Client: The target is RelE, the mRNA-degrading endonuclease of a Phyllobacterium RelBE toxin-antitoxin system: MIELDYTTRFKKSLSKLSSDQQLLVRNALKLFVGEPHHQDLDFKKRSGSKYYTIRADIRLRIAMTKVGDRFYLLELTGNHDDINSLDRQKR

The starting minibinder is: MSELEEKLAKLMELAKRESKTNPAWRKVYEDVLKKMEEEGVDDEDDVERFVKALKALGKEYAPNDEAYEEFLKILQ

The predicted pose of the binder on its target:
Amino acid sequence: MIELDYTTRFKKSLSKLSSDQQLLVRNALKLFVGEPHHQDLDFKKRSGSKYYTIRADIRLRIAMTKVGDRFYLLELTGNHDDINSLDRQKR
Amino acid sequence: MSELEEKLAKLMELAKRESKTNPAWRKVYEDVLKKMEEEGVDDEDDVERFVKALKALGKEYAPNDEAYEEFLKILQ
């Protein structure tokens, strides 16, 4: 099964979301742990990036990095611009 | 050097030390070192990532090892 941990940055980004959005994030993570390739998640590695993303909602993404064979570290949640800024910041 | 950077250094030293005689710790050490080279360690978020990567890989490859208990104490 997929194992997860999270960074301080992820926790901060999650806390900025509404209660409804936080629930969507938590539900997406539950689905990811059990069915990582579920079509609703759109699990993929961003081109030219160390970050993987899943979709929690139409405008809500979760960025993570792969650590081991089944271990992912949650790095950020937010909209497309938030995720794109993460890659730009690391460049 | 920040507290988290010191923790990363201590944990990498522990993994390197144990890797000399333990194949599980060698895999932990080599996997993290390779990722650090590929991804870079530029800021505090990167440092946190690799501290947590060492924790995760230690749990996966060496969960019952006495050295892993020492590792977890460093993380506190």

Consultant: Every structure and every change in binding here is predicted, not measured.

Client: Can I order the binder with E48Q and L57W without worrying about losing binding?

Consultant: No, predicted binding drops sharply, and the mutant finds no reliable placement. In binder helix 3, Glu48 hydrogen-bonds to the side chain and backbone of target Thr8, while Leu57 rests against target Val67. Neutral glutamine may accept those bonds less well, or tryptophan may be too bulky.

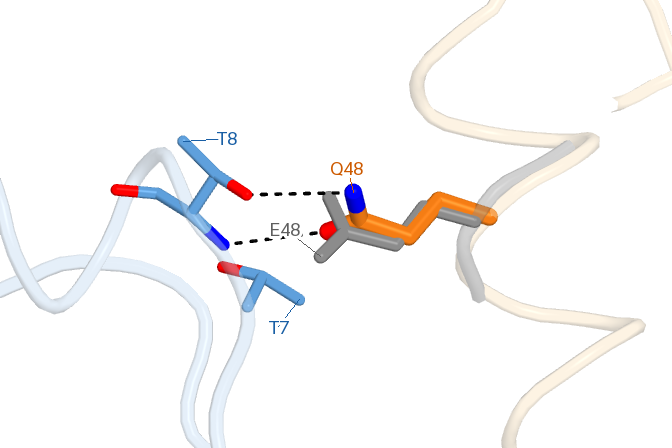
E48Q beside target Thr7 and Thr8, with the old side chain gray, the new one orange and target residues blue. Dashes in these pictures mark polar contacts in a single prediction; the description keeps to bonds found in a majority of the models.

Client: Is E60D expected to enhance or reduce affinity?

Consultant: It is expected to reduce it greatly, with no dependable bound structure. Glu60, late in helix 3, lies near the like-charged target Asp69. Aspartate keeps that charge on a shorter arm, perhaps leaving less freedom to avoid repulsion.

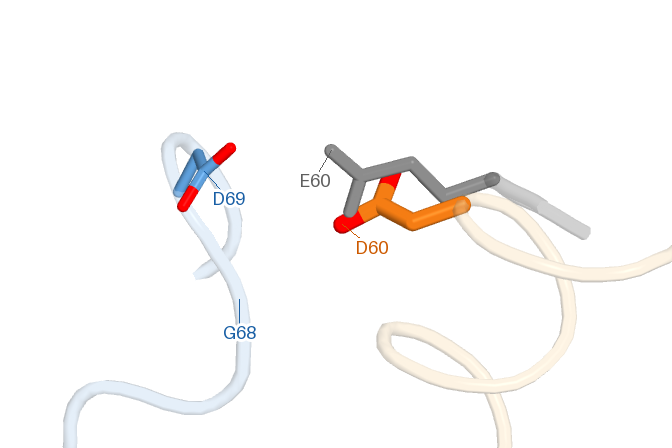
E60D overlaid on the earlier pose, near target Gly68 and Asp69.

Client: What do E39D, E48D, A56I and Y61L together mean for binding?

Consultant: Much weaker predicted binding, and an uncertain placement. In the running best, binder Glu39 touches target Lys50, Ala56 meets target Phe71, and Tyr61 grazes target Asp69. Shortening Glu48 could pull it away from target Thr8, but no mutation is tested alone.

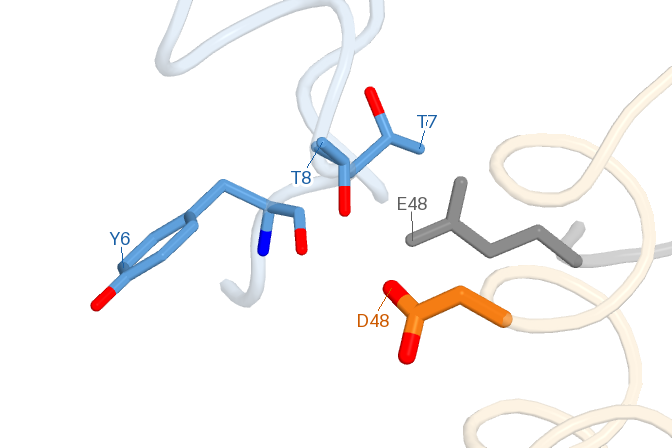
E48D beside target Tyr6, Thr7 and Thr8.

Client: True or false: the A24G, D42E mutant is predicted to bind about as well as the running best?

Consultant: False; it is predicted to bind better and becomes the running best. Neither position 24 in helix 2 nor loop position 42 touches the target consistently, before or after, so the contacts don't explain the gain.

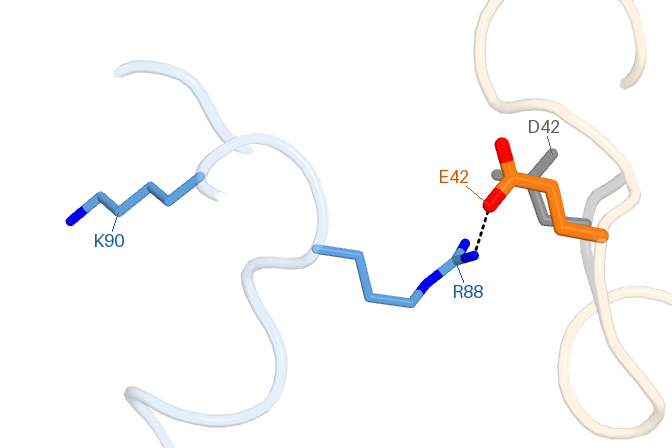
D42E with target Arg88 and Lys90.

Client: Up, down or flat: where do D45W and A56K take binding?

Consultant: Far down in the prediction, without a settled pose. Binder Asp45, early in helix 3, forms a salt bridge with target Arg9, which tryptophan cannot do. Lysine also brings length and charge where little Ala56 meets target Phe71. Either could hurt.

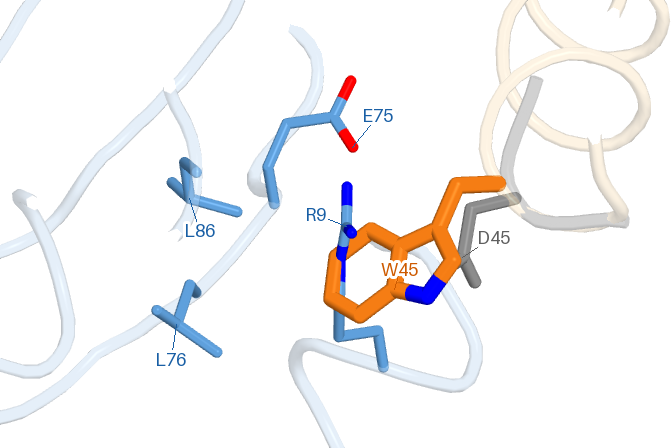
D45W overlaid on the earlier pose, with target Arg9, Glu75, Leu76 and Leu86.

Client: Is D45L alone predicted to bind more weakly than the running best, or more strongly?

Consultant: Much more weakly, by prediction, and no convincing complex emerges. Leucine is close to aspartate in size but uncharged, which suggests that pairing with target Arg9 matters more than filling the space.

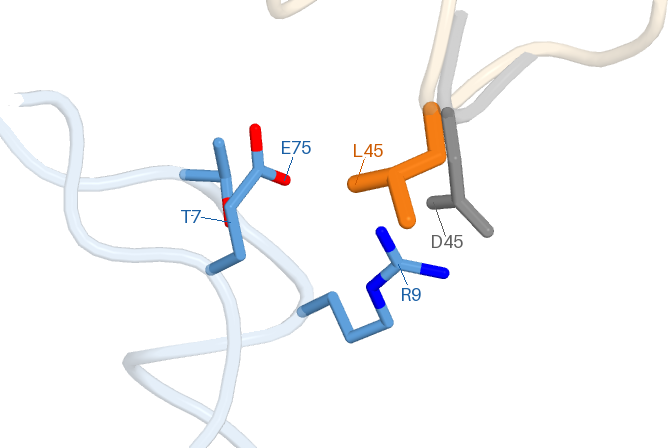
D45L overlaid on the earlier pose, with target Thr7, Arg9 and Glu75.

Client: Is it safe for binding to order D43K, D45W, E48H and K52Y together?

Consultant: No, predicted binding falls steeply, and the placement is unreliable. Binder Asp43 has no lasting contact by now, but the other mutations remove the acids facing target Arg9 and Thr8, plus Lys52's salt bridge to target Asp5. Those polar losses plausibly add up.

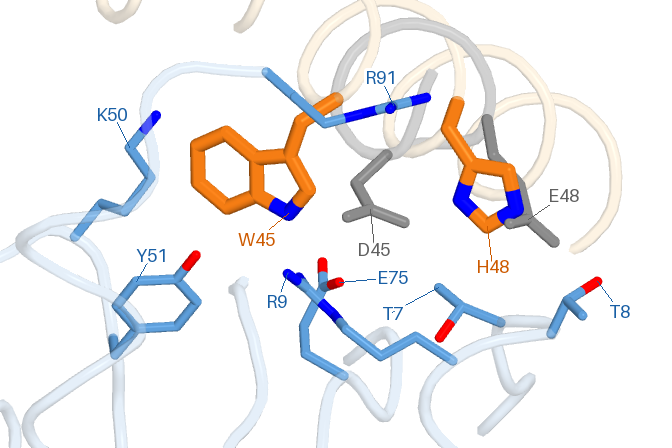
D45W and E48H among target Thr7, Thr8, Arg9 and nearby residues.

Client: Are E42D, D45E, D46W and E48N expected to raise or lower affinity?

Consultant: They are expected to lower it greatly, leaving no trustworthy pose. Binder positions 42 and 46 have no stable contacts in the running best. Glu45 keeps the charge for target Arg9 but changes the reach, while Asn48 offers target Thr8 a shorter, neutral partner. The cause remains ambiguous.

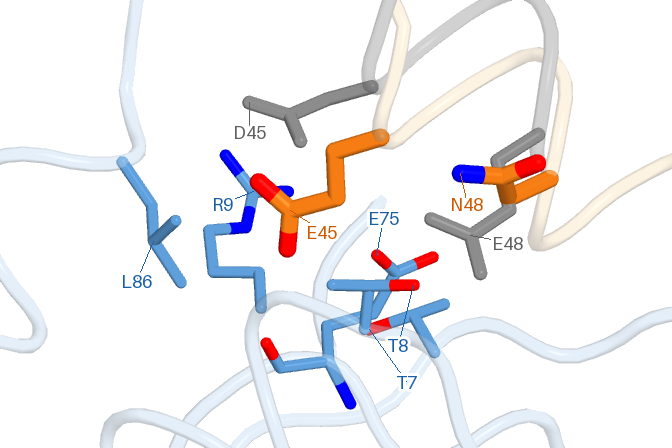
E48N and D45E overlaid on the earlier pose, near target Thr7, Thr8 and Arg9.

Client: Sum up the effect of K35M, E39D, E42D and K52H.

Consultant: Enhanced binding is predicted, and this becomes the running best, with position 42 back to aspartate. Binder His52 trades lysine's salt bridge to target Asp5 for a hydrogen bond and packing, while still touching target Leu73. In helix 2, Met35 keeps the contact with target Val67 but gives up a hydrogen bond to the backbone of target Lys66, and Asp39 stays against target Lys50. Binder Arg49 gains a hydrogen bond to target Tyr51 and a salt bridge to target Glu75, though it nears the like-charged Arg9. No single mutation can take the credit.

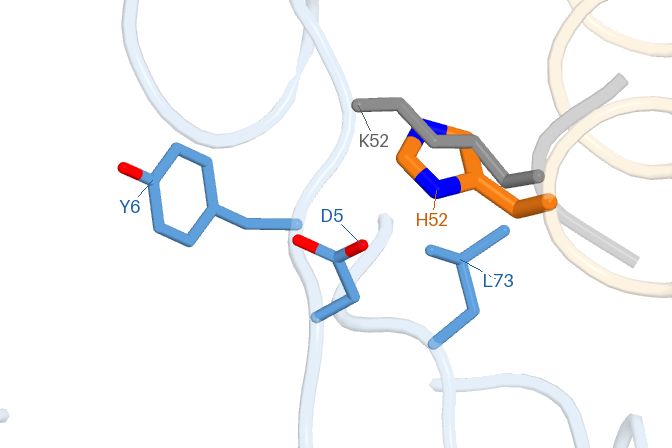
K52H with target Asp5, Tyr6 and Leu73.

Client: L57N leaves predicted binding about equal to the running best: true or false?

Consultant: False; predicted binding is far better, so Asn57 carries forward. Binder Leu57 only brushes target Val67 and Gly68, whereas asparagine hydrogen-bonds to the Val67 backbone. Binder Lys59 and Glu60 also settle against target Phe71, and Glu60 against Arg70. A short amide apparently suits this exposed strand edge and helps seat the helix.

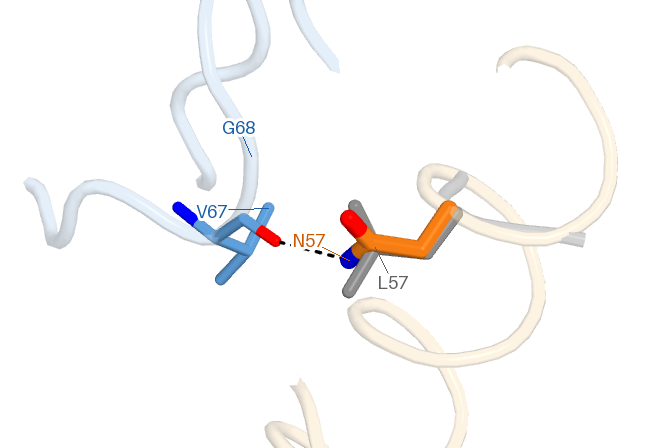
L57N beside target Val67 and Gly68.

Client: Up, down or flat for D39A, D42L, D45P and R49I?

Consultant: Sharply down, by prediction, with no well-defined complex. These remove binder Asp39 from target Lys50, along with the salt bridges from Asp42 to target Arg91, Asp45 to target Arg9 and Arg49 to target Glu75. Nonpolar replacements seem poorly matched to so charged a patch.

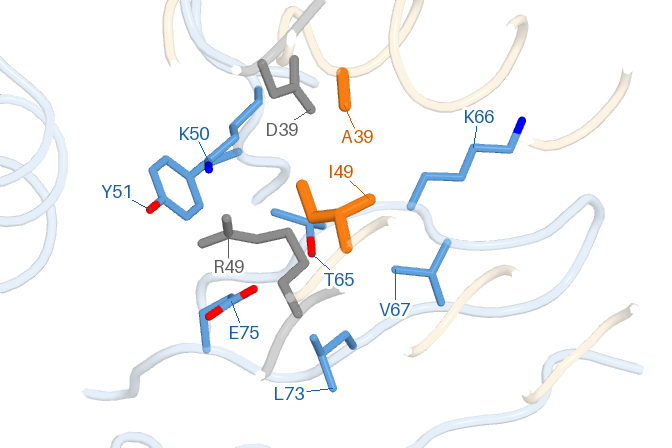
R49I and D39A with target Lys50, Tyr51, Glu75 and nearby strand residues.

Client: Is E48Y with Y61K expected to bind more weakly or more strongly?

Consultant: Far more weakly, as modelled. Binder Tyr48 reaches target Leu73 and the Tyr6 backbone, but abandons glutamate's hydrogen bonds to target Thr8. Binder Lys61 hardly reaches target Asp69, to which Tyr61 hydrogen-bonds. The new contacts seem a poor exchange.

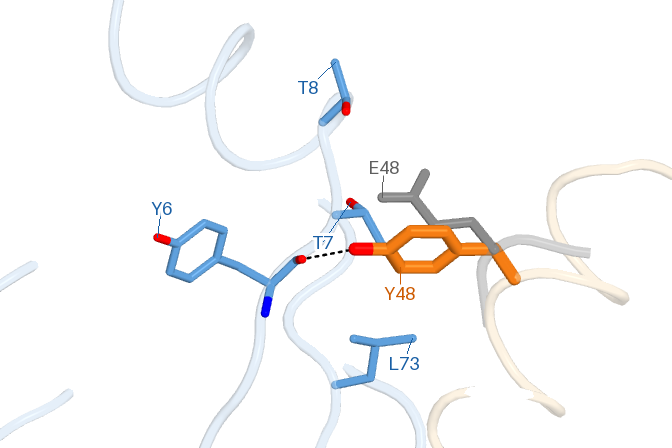
E48Y with target Tyr6, Thr7, Thr8 and Leu73.

Client: Can I order D42N, A53G, N57M and E60D without sacrificing binding?

Consultant: No, a large loss is predicted, and the pose is uncertain. Asn42 lacks the charge for target Arg91, Gly53 drops the methyl touching target Val67, and Met57 cannot replicate asparagine's backbone bond. Asp60 shortens a side chain that now forms a salt bridge with target Arg70. Any could contribute.

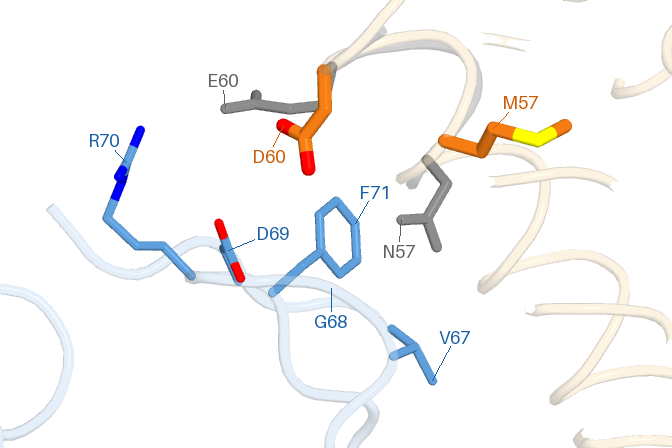
E60D and N57M along target Val67 through Phe71.

Client: Is K20E, N57Q, Y61E and A67G expected to be an affinity-enhancing or affinity-reducing combination?

Consultant: It is expected to be strongly reducing. Binder positions 20 and 67 make no regular target contact, and Gln57 preserves the bond to the target Val67 backbone. Binder Glu61, however, replaces a hydrogen bond to target Asp69 with a like charge, and Glu60 loses its packing against target Arg70. Repulsion is a plausible cause, though unproven.

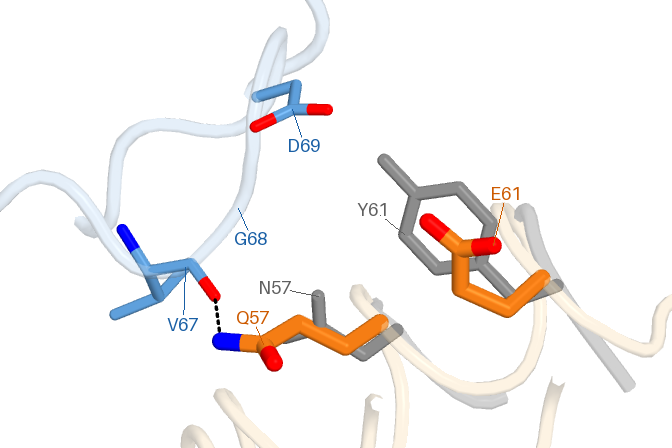
N57Q and Y61E near target Val67, Gly68 and Asp69.

Client: In brief, what follows from D45W with R49Y?

Consultant: Greatly reduced binding is predicted. Binder Trp45 touches target Arg9 and Gln89 but forms no salt bridge. Tyr49 lies against the target strands and bonds to the Lys66 backbone, yet loses arginine's links to target Tyr51 and Glu75. Aromatic packing apparently cannot replace the charge pairs.

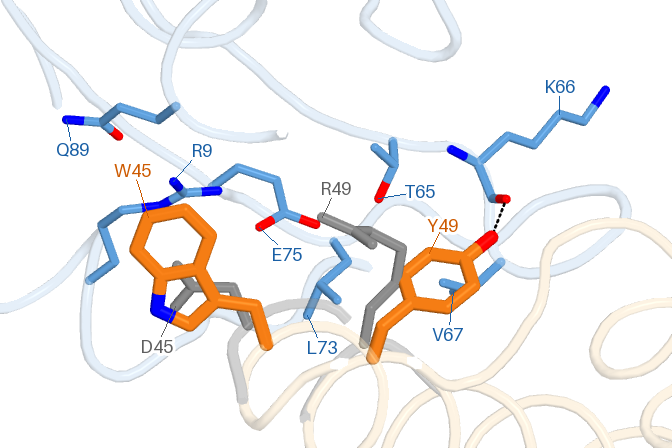
R49Y and D45W with target Arg9, Lys66, Glu75, Gln89 and neighboring residues.

Client: Claim: D39E and the running best are predicted to bind about equally. True or false?

Consultant: False; the mutant is predicted to bind far worse, with no secure placement. Binder Asp39 sits against target Lys50, and glutamate only adds a methylene. The starting design has glutamate touching the same lysine, so the preference may depend on the other mutations; the contacts don't explain it.

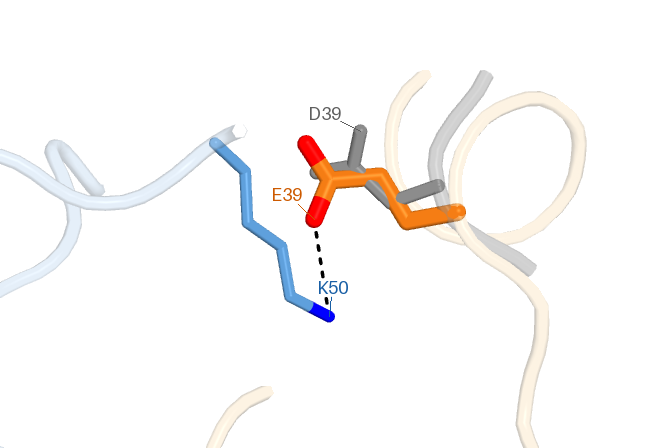
D39E beside target Lys50.

Client: Do M35L, H52Y, A53V and A56Y send binding up, down or nowhere?

Consultant: Well down, as modelled. Binder Leu35 loses target Val67, though Val53 still touches it. Tyr52 keeps histidine's packing but not its hydrogen bond to target Asp5, which now bonds to Tyr56. Binder Arg49 loses target Tyr51 and Glu75, suggesting that the added bulk shifts helix 3.

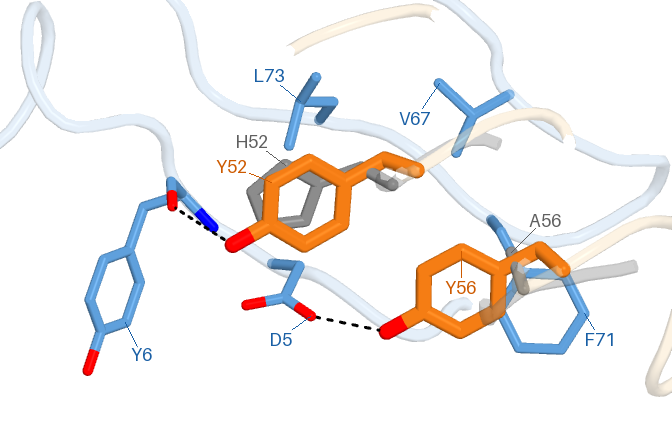
H52Y and A56Y with target Asp5, Tyr6, Val67, Phe71 and Leu73.

Client: Weaker or stronger with A53V and E60K?

Consultant: Much weaker, the prediction says. Binder Val53 keeps alanine's contact with target Val67. Lys60 forms a salt bridge with target Asp69 but leaves Arg70 and Phe71, and binder Met35 and Asp39 lose their contacts. The new charge pair may come at the cost of the overall fit.

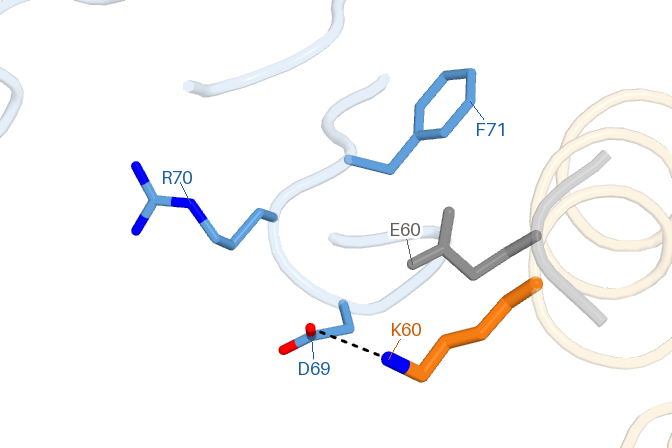
E60K with target Asp69, Arg70 and Phe71.

Client: Can I order A56W and expect to keep binding?

Consultant: No, computed binding drops a long way. Tryptophan keeps alanine's contact with target Phe71 and adds Glu3 and Asp5. However, binder Lys59 loses target Glu3 and Phe71, and His52 loses its bond to the target Tyr6 backbone. The large ring seems to displace useful neighbors.

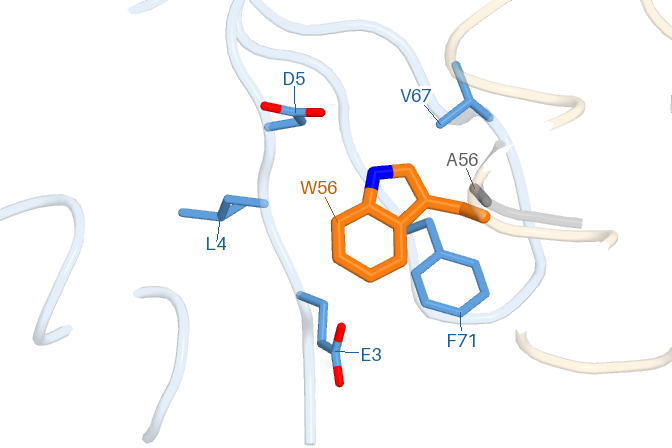
A56W with target Glu3, Leu4, Asp5, Val67 and Phe71.

Client: Which design comes out best overall?

Consultant: The one carrying A24G, K35M, E39D, K52H and L57N, which is predicted to bind far better than the start, with a confidently modelled interface: MSELEEKLAKLMELAKRESKTNPGWRKVYEDVLKMMEEDGVDDEDDVERFVHALKANGKEYAPNDEAYEEFLKILQ

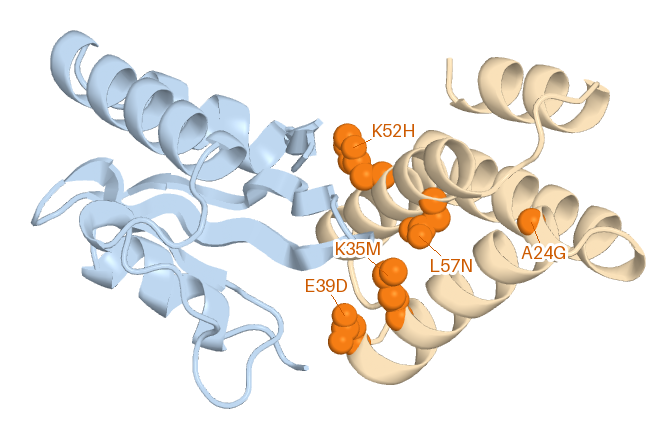
The final complex, with the target pale blue, the binder pale orange and side chains that differ from the start as orange spheres.

Client: What does this target want from a binder?

Consultant: The predictions favor helix 3 lying across the target strands, held by well-placed polar groups. At one end, they favor binder Asp45 for target Arg9, Glu48 for target Thr8, and Arg49 for target Tyr51 and Glu75. In the middle, His52 and Lys55 meet target Asp5, while small alanines at 53 and 56 fit against target Val67 and Phe71.

At the other end, they favor Asn57 for the target Val67 backbone, Lys59 for target Glu3, Glu60 for target Arg70, and Tyr61 for target Asp69. Outside that helix, Met35, Asp39 and Asp42 meet target Val67, Lys50 and Arg91 respectively.

The single mutations give the clearest evidence, at positions 39, 45, 56, 57 and 60; the rest comes from combinations and modelled contacts. The predictions disfavor swapping charged anchors for hydrophobic residues, adding bulk at 56, and treating aspartate and glutamate as interchangeable at 39 or 60.